Target: Phage gp6-like head-tail connector protein, from Comamonadaceae

Target sequence: MTIISIEEARHHLRVEPDYPAEQVLPYLEGAESLAQRYLNRRVFATQAELDVARQSMVASLQTAAEARDDALEAARQVADCVAREMLTKQAHAIYADAVAEQRRVARGMVIEPHVRNGILLILGHLDENRETVARGISVADLPMGAIYFLRPSRVDWGI

Starting nanobody, numbered sequentially along the chain: QVQLVESGGGLVRPGGSLRLSCAASGSTFGILSMGWYRQAPGKQRELVARISSSGSTYYADSVKGRFTISRDNAKNAVYLQMNSLKPEDTAVYYCNALKIGDTLREYWGQGTQVTVSS

Modelled complex:
């Protein structure tokens, strides 16, 4: 389930209520994810969802650590030293990504109108630029109007 | 990067069932959602079903109640249980994943053929 409903997304794009979900849903999910990466925070539709996610952080980190340790042990069994090194680096990188995600959960917020507007502006941008999603879009490519709405809620790392 | 491999397609009679599988391999952290699309000859590709990492699901109206999408996060796999199949379900079925890493990017599988005919 998305933070913003597909119906609200269709209204923002000014399309019919029965407009094909395949034309909206991936871009809505992408817009929400890009906004969360820009904010450096997870966004939740409700306080209850935020609370549950925070309560689950320790278990999530334990699961990720176990997966890392299993991957490291499997890597030790690989005879080729180049392949072993690459698998070891992959295990650590995946764990680091899991930690970064949980830090975004710790800094999480419940959606507010300005964040909603920012997400919807990103959605419009992705809809107009569908071919670039196949090649990849970063937070550096976000439209300035979306940044205007999101920036007040952005959280920097060590400051 | 992510590689998606579909399996489980085939020929089945109307009213029959099939289970499609899609496994993701490679750099799989940050997969936000996975889903199934289909494309019949001469038609546009359409969304069949999609599932988020938290288990939230979406279904096209044409398949609601007949198809069930499920996800195994530990295996990075998604499944489509297709029951009460109709000739209209005949298509190539594609697995799709949306991943956020350094960039937001879609990944597609090669497709698996599903044919429903007498």
């Amino acid at each position: 389930m998305t933070i913003i409903s597909i119906e609200e997304a269709r209204h923002h794009l000014r399309v019919e209520p029965d407009y094909p979900a395949e034309q909206v849903l991936p871009y809505l999910e992408g817009a929400e994810s890009l906004a969360q990466r820009y904010l450096n925070r997870r966004v939740f539709a409700t306080q209850a969802e935020l609370d549950v996610a925070r309560q689950s952080m320790v278990a999530s980190l334990q699961t990720a650590a176990e997966a890392r340790d299993d991957a490291l042990e499997a890597a030790r069994q690989v005879a080729d030293c180049v392949a072993r090194e690459m698998l070891t680096k992959q295990a650590h990188a995946i764990y680091a990504d899991a930690v970064a995600e949980q830090r975004r959960v710790a800094r999480g917020m419940v959606i507010e109108p300005h964040v909603r507007n920012g997400i919807l502006l990103i959605l419009g941008h992705l809809d107009e630029n569908r071919e670039t999603v196949a090649r990849g879009i970063s937070v550096a490519d976000l439209p300035m109007g979306a940044i205007y709405f999101l920036r007040p809620s952005r959280v920097d790392w060590g400051i | 990067q992510v590689q998606l491999v579909e399996s489980g397609g085939g020929l089945v009679r109307p009213g029959g069932s099939l289970r499609l599988s899609c496994a993701a391999s490679g750099s799989t952290f940050g997969i936000l959602s996975m889903g199934w699309y289909r494309q019949a000859p001469g038609k546009q590709r359409e969304l069949v079903a999609r599932i988020s990492s938290s288990g939230s699901t979406y279904y096209a109206d044409s398949v609601k109640g007949r198809f069930t999408i499920s996800r195994d996060n530990a295996k990075n796999a998604v499944y489509l249980q297709m029951n009460s199949l109709k000739p209209e379900d005949t298509a190539v079925y594609y697995c799709n994943a949306l991943k956020i890493g350094d960039t937001l990017r879609e990944y597609w599988g090669q497709g698996t053929q599903v044919t429903v005919s007498s």

All structures and outcomes here were predicted rather than measured, and real binding may differ.

## Round 1: position 33

The variant changing binder serine 33 to isoleucine was compared with the starting design, and its predicted binding was judged far worse. In CDR1, Ser33 had hydrogen-bonded to target Glu29, whereas the variant could not be placed reliably on the target. Isoleucine has no hydroxyl, and its branched hydrocarbon probably crowded the carboxylate. The starting sequence remained the working design.

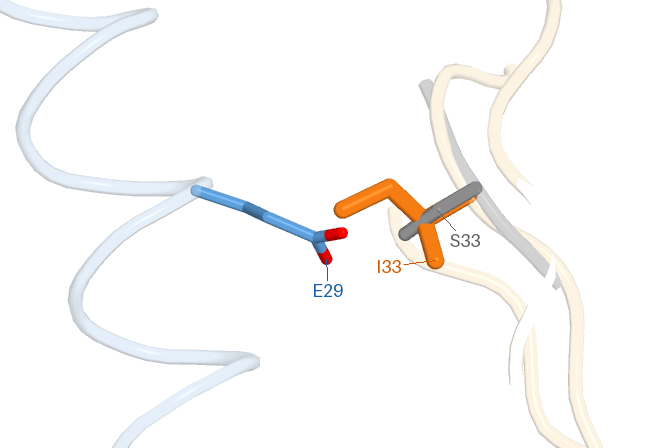
Serine 33 to isoleucine, laid onto the earlier pose beside target Glu29, with the old side chain gray, the new one orange and the target residue blue. The close-ups each come from a single predicted structure, whose polar contacts are dashed; only those that persist from model to model count as bonds in the text.

## Round 2: positions 58 and 105

This round considered binder tyrosine 58 to aspartate with arginine 105 to glutamine, and predicted affinity was lowered. Tyr58 in CDR2 had rested against target Ala21 and Leu25, while Arg105 in CDR3 had touched target Gly136 and hydrogen-bonded to the Ala134 backbone. No dependable complex emerged for the variant. Losing either the aromatic ring or the long hydrogen-bond donor could have mattered, and neither swap was kept.

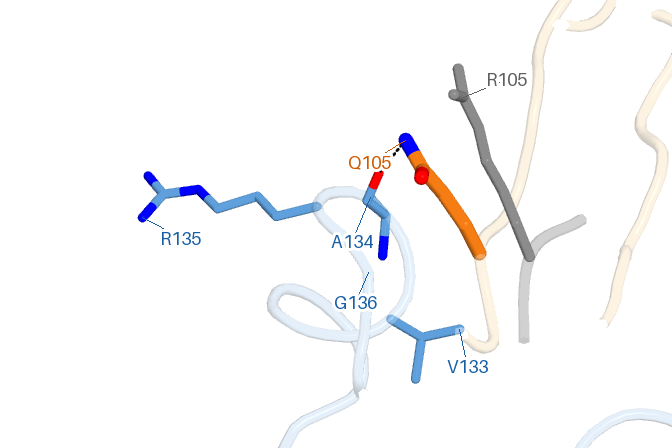
Arginine 105 to glutamine, with target Val133, Ala134, Arg135 and Gly136.

## Round 3: position 104

With binder leucine 104 changed to valine, the modelled interaction suffered greatly. Leu104 in CDR3 had lain against Gly30 and Leu34 on a target helix, its backbone hydrogen-bonded to that of target Ile137. The variant's placement was uncertain. Valine is also hydrophobic, so its shorter reach or earlier branching probably spoiled the fit. Leucine was retained.

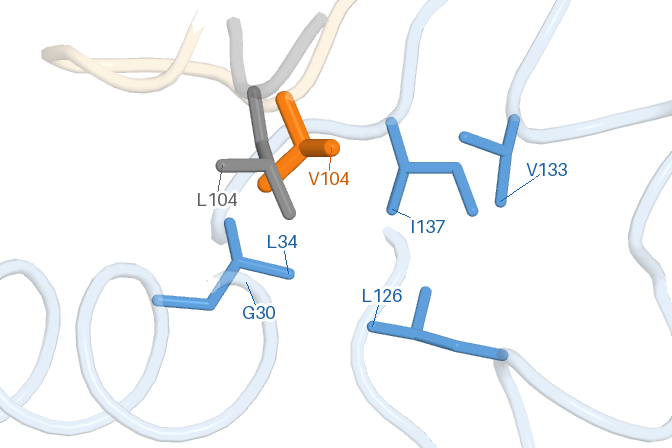
Leucine 104 to valine, with target Gly30, Leu34, Leu126, Val133 and Ile137.

## Round 4: positions 32 and 58

The predicted effect of binder leucine 32 to tyrosine plus tyrosine 58 to phenylalanine was much weaker binding. Leu32 in CDR1 had only grazed target Glu29 and Ser33, and Tyr58 had contacted target Ala21 and Leu25. The variant had no well-defined binding mode and was dropped. Added bulk at 32 or the missing hydroxyl at 58 might have been responsible.

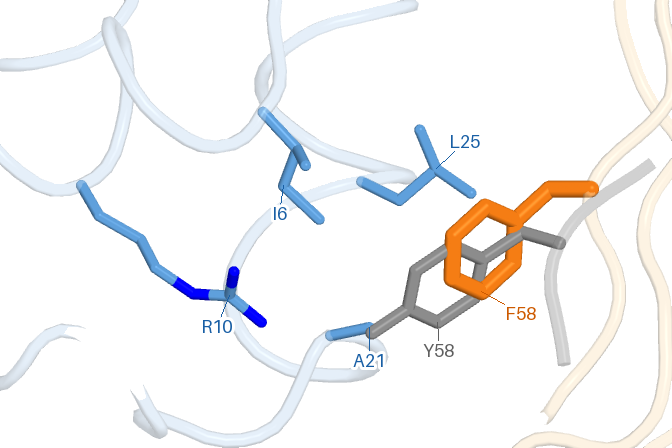
Tyrosine 58 to phenylalanine, with target Ile6, Arg10, Ala21 and Leu25.

## Round 5: positions 100 and 105

For binder isoleucine 100 to tyrosine with arginine 105 to isoleucine, computed affinity was greatly diminished. Ile100 in CDR3 had fitted against target Ser33, Leu34 and Arg37, with a backbone hydrogen bond to Arg37. The new contacts could not be established. Tyrosine may have been too large for that helical surface, and an isoleucine side chain could not replace the bond from binder Arg105 to target Ala134. Both swaps were discarded.

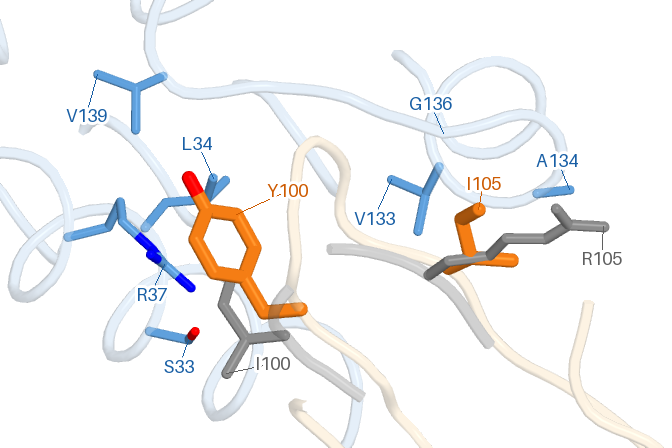
Isoleucine 100 to tyrosine and arginine 105 to isoleucine, with target residues including Ser33, Leu34, Arg37 and Ala134.

## Round 6: position 106

The variant changing binder glutamate 106 to methionine was assessed against the working design, and its predicted binding was judged better. Glu106 in CDR3 had contacted only target Val133. Met106 kept that contact, reached target Pro26 and Tyr27, and formed a backbone-to-backbone hydrogen bond with Val133. Binder Leu104 also gained packing against target Ile137. A flexible, uncharged side chain probably suited this largely nonpolar patch better than a carboxylate, which is costly to remove from water. Met106 entered the working design.

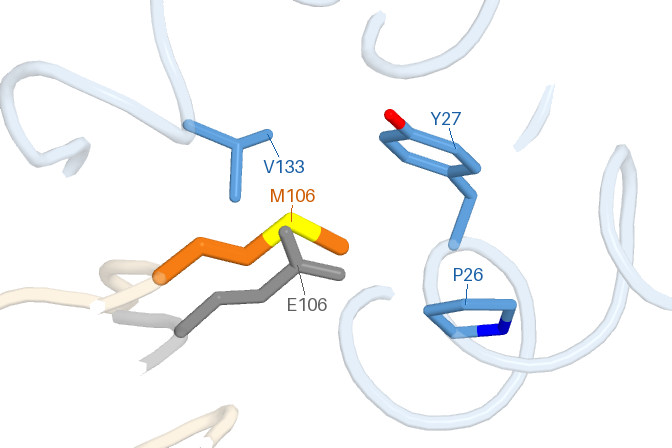
Glutamate 106 to methionine, with target Pro26, Tyr27 and Val133.

## Round 7: positions 29 and 104

Next came binder phenylalanine 29 to asparagine with leucine 104 to aspartate. Relative to the working design, expected affinity was sharply lowered. Phe29 in CDR1 had leaned on target Asp97, and Leu104 on target Gly30, Leu34, Val133 and Ile137. The variant lacked a trustworthy pose and was rejected. A charge among those nonpolar residues was a plausible cause, although losing the phenyl ring may have contributed.

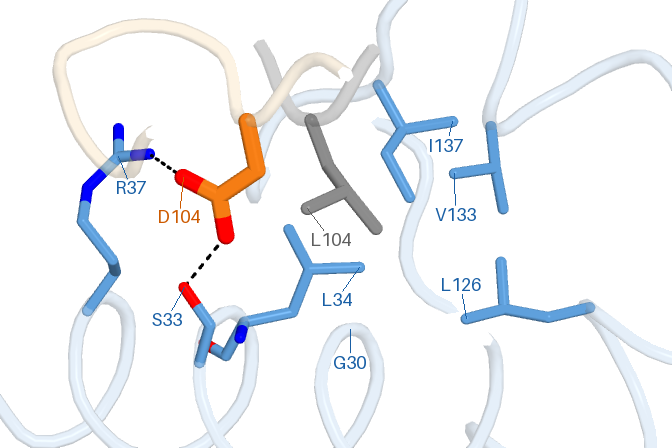
Leucine 104 to aspartate, with target residues including Gly30, Leu34, Val133 and Ile137.

## Round 8: positions 32 and 103

With binder leucine 32 changed to isoleucine and threonine 103 to isoleucine, the predicted interaction benefited. Both positions kept their partners: residue 32 met target Ser33, and residue 103 in CDR3 met target loop residues Gly136, Ile137 and Ser138. The contacts therefore did not explain the gain, though a more hydrophobic residue at 103 may have covered the loop better. Both swaps were carried forward, their separate contributions unknown.

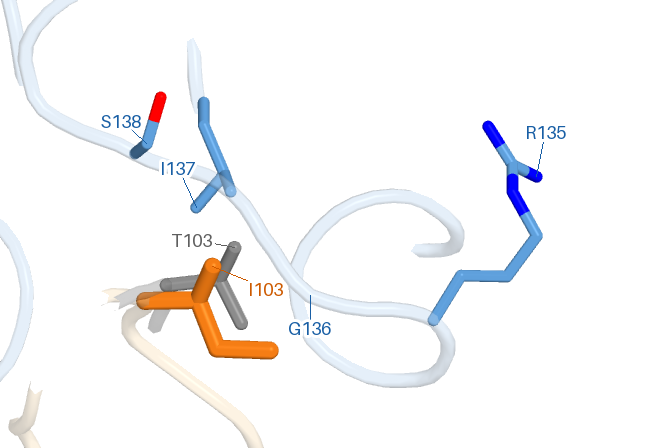
Threonine 103 to isoleucine, with target Arg135, Gly136, Ile137 and Ser138.

## Round 9: positions 33 and 98

The expected effect of binder serine 33 to lysine plus leucine 98 to serine was far weaker binding. Binder Ser33 had hydrogen-bonded to target Glu29, while Leu98 in CDR3 had covered target Pro26 and Glu29. No reliable arrangement was found for the variant. Lysine can pair with glutamate but may have been too long here, and serine at 98 offered much less nonpolar surface. Neither swap was adopted.

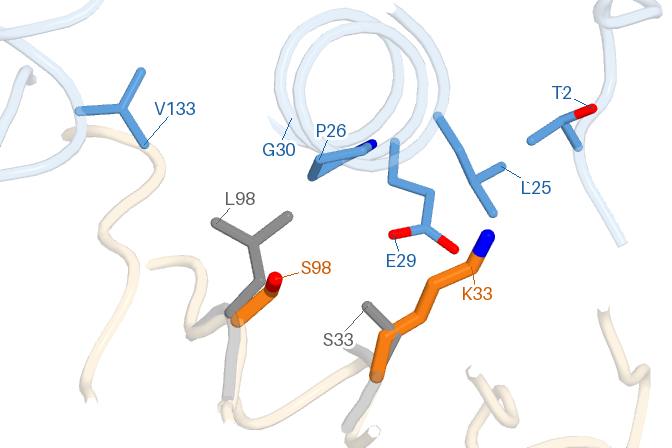
Leucine 98 to serine and serine 33 to lysine, laid onto the earlier pose, with target residues including Pro26 and Glu29.

## Round 10: positions 33 and 56

Binder serine 33 to lysine, now paired with serine 56 to leucine, left predicted affinity greatly diminished. Ser56 in CDR2 had touched target Met1, but the variant's contacts were unresolved. A second loss involving Lys33 suggested that opposite charge could not replace a small hydrogen-bonding residue beside target Glu29, although lysine was never tested alone. The working design stood.

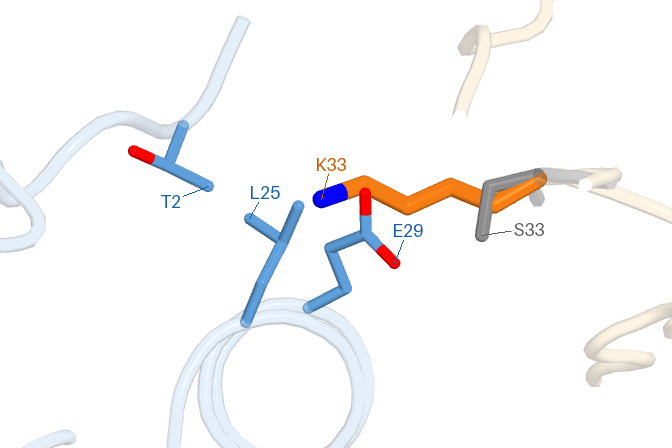
Serine 33 to lysine, laid onto the earlier pose, with target Thr2, Leu25 and Glu29.

## Round 11: positions 33 and 54

The variant changing binder serine 33 to tyrosine and serine 54 to phenylalanine was judged far worse in predicted binding. Ser54 in CDR2 had only brushed target Met1, and the variant could not be positioned with confidence. Tyrosine holds its hydroxyl much farther out than serine, so the loss was consistent with limited room beside target Glu29, though Phe54 may also have interfered. Both swaps were set aside.

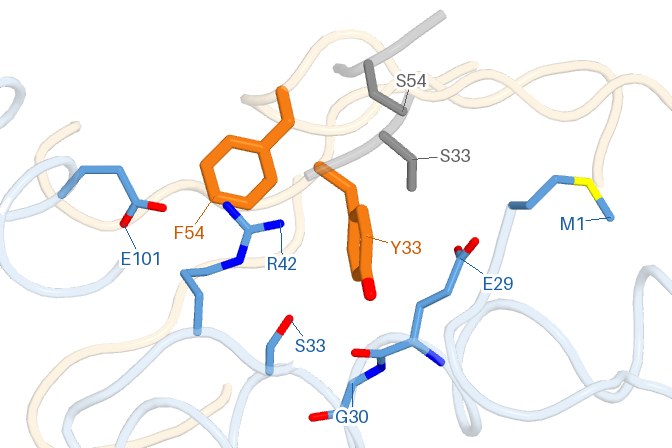
Serine 33 to tyrosine and serine 54 to phenylalanine, with target residues including Met1, Glu29 and Ser33.

## Round 12: positions 53 and 56

This round considered binder serine 53 to asparagine with serine 56 to tyrosine, and modelled affinity was raised. In CDR2, residue 53 made no persistent target contact before or after, while residue 56 stayed against target Met1. Binder Tyr58 lost contact with target Ala21, and binder Ile100 lost its backbone hydrogen bond to target Arg37. An aromatic ring may have offered the methionine a broader surface, but the contacts alone did not account for the improvement. Both swaps joined the working design.

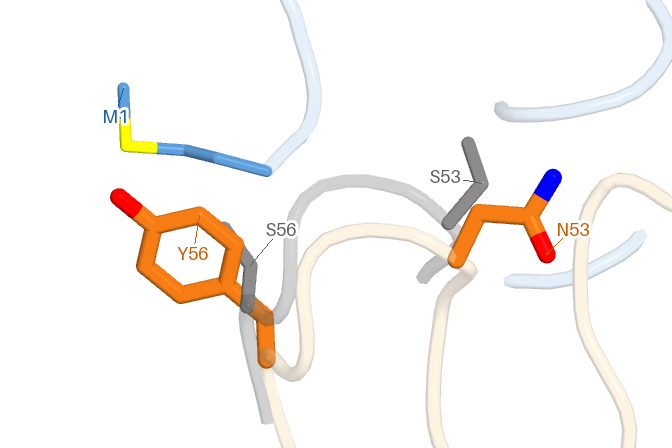
Serine 56 to tyrosine and serine 53 to asparagine, with target Met1.

## Round 13: position 101

When binder glycine 101 was changed to leucine, the computed interaction suffered severely. This CDR3 position kept its backbone hydrogen bond to target Arg37, and binder Tyr58 and Leu104 gained contacts with target Ala21 and Val133, respectively. The contacts thus left the loss unexplained. Glycine may have allowed a backbone conformation that a side chain would strain, and it was retained.

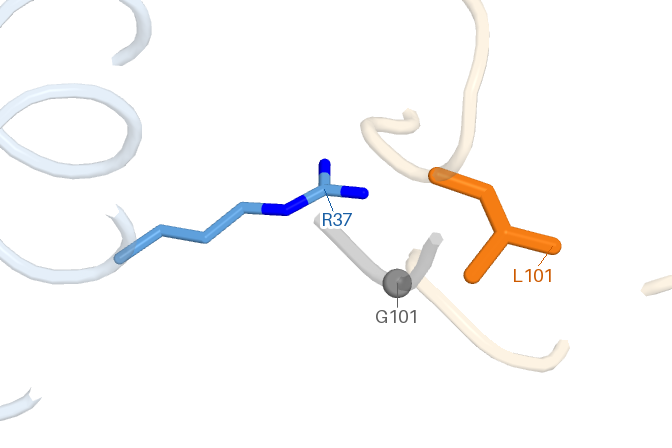
Glycine 101 to leucine, with target Arg37.

## Round 14: position 101

The predicted effect of binder glycine 101 to serine was much weaker binding. Ser101 lost the bond to target Arg37 and only skimmed target Val139, whose backbone now hydrogen-bonded to that of binder Asp102. Binder Leu47 and Tyr58 gained contact with target Ala21. However, binder Leu104 and Met106 lost their packing against target Leu34 and Val133, respectively, and binder Arg105 lost its bond to target Ala134. Even a small side chain appeared to shift CDR3, supporting a conformational role for glycine. The swap was dropped.

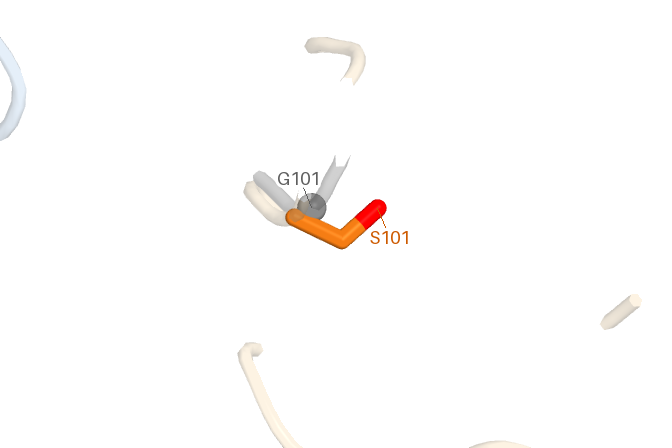
Glycine 101 to serine, with the old binder laid onto the new pose.

## Round 15: positions 29 and 104

For binder phenylalanine 29 to lysine with leucine 104 to tyrosine, predicted affinity was greatly diminished. Phe29 had rested on target Asp97 and Ala98, and Leu104 among target Gly30, Leu34 and Ile137. The variant yielded no credible complex and was not kept. Tyrosine may have overfilled a site suited to leucine, but its effect could not be separated from that of Lys29.

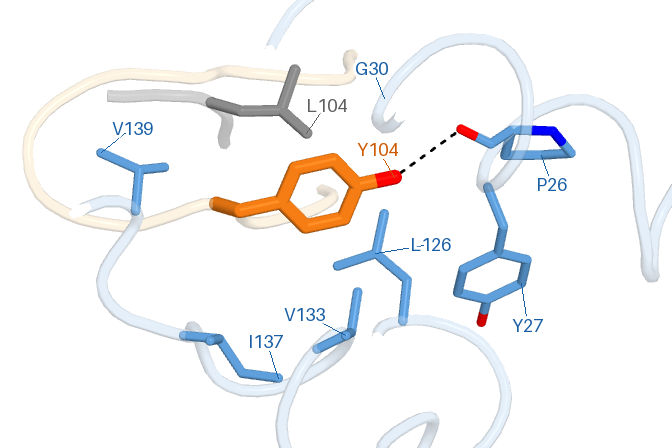
Leucine 104 to tyrosine, with target residues including Gly30, Val133 and Ile137.

## The resulting design

The best design came from round 12 and was predicted to bind far better than the start. It carried leucine 32 to isoleucine, serine 53 to asparagine, serine 56 to tyrosine, threonine 103 to isoleucine and glutamate 106 to methionine, and its interface was modelled with confidence.

Final sequence: QVQLVESGGGLVRPGGSLRLSCAASGSTFGIISMGWYRQAPGKQRELVARISNSGYTYYADSVKGRFTISRDNAKNAVYLQMNSLKPEDTAVYYCNALKIGDILRMYWGQGTQVTVSS

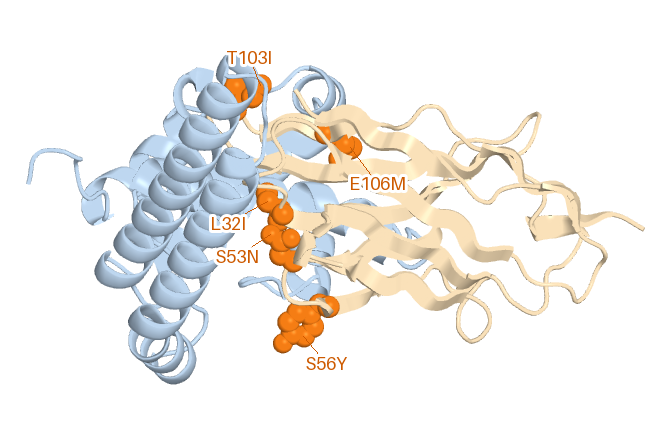
The whole final complex, with the target pale blue, the binder pale orange and side chains that differ from the start as orange spheres.

The predictions favored a largely hydrophobic CDR3 bridging the target's Pro26 to Arg37 helix and its Val133 to Ser138 segment. Single swaps supported leucine at binder position 104, methionine over glutamate at 106, and glycine at 101. Binder Leu98, Ile100 and Ile103 added nonpolar packing, while Arg105 and the backbones of residues 101, 104 and 106 supplied hydrogen bonds.

Elsewhere, the predictions favored a small hydroxyl-bearing residue at binder position 33 beside target Glu29, which also formed a salt bridge with the untested binder Arg50. The binder's aromatic residues covered the flanking surfaces, with Phe29 on target Asp97 and Ala98, Tyr56 on target Met1, and Tyr58 on target Ile6 and Leu25, although these positions were tested only in paired swaps. The changes most consistently disfavored were larger residues at binder position 33, a side chain at 101, and shorter, charged or bulkier replacements for Leu104.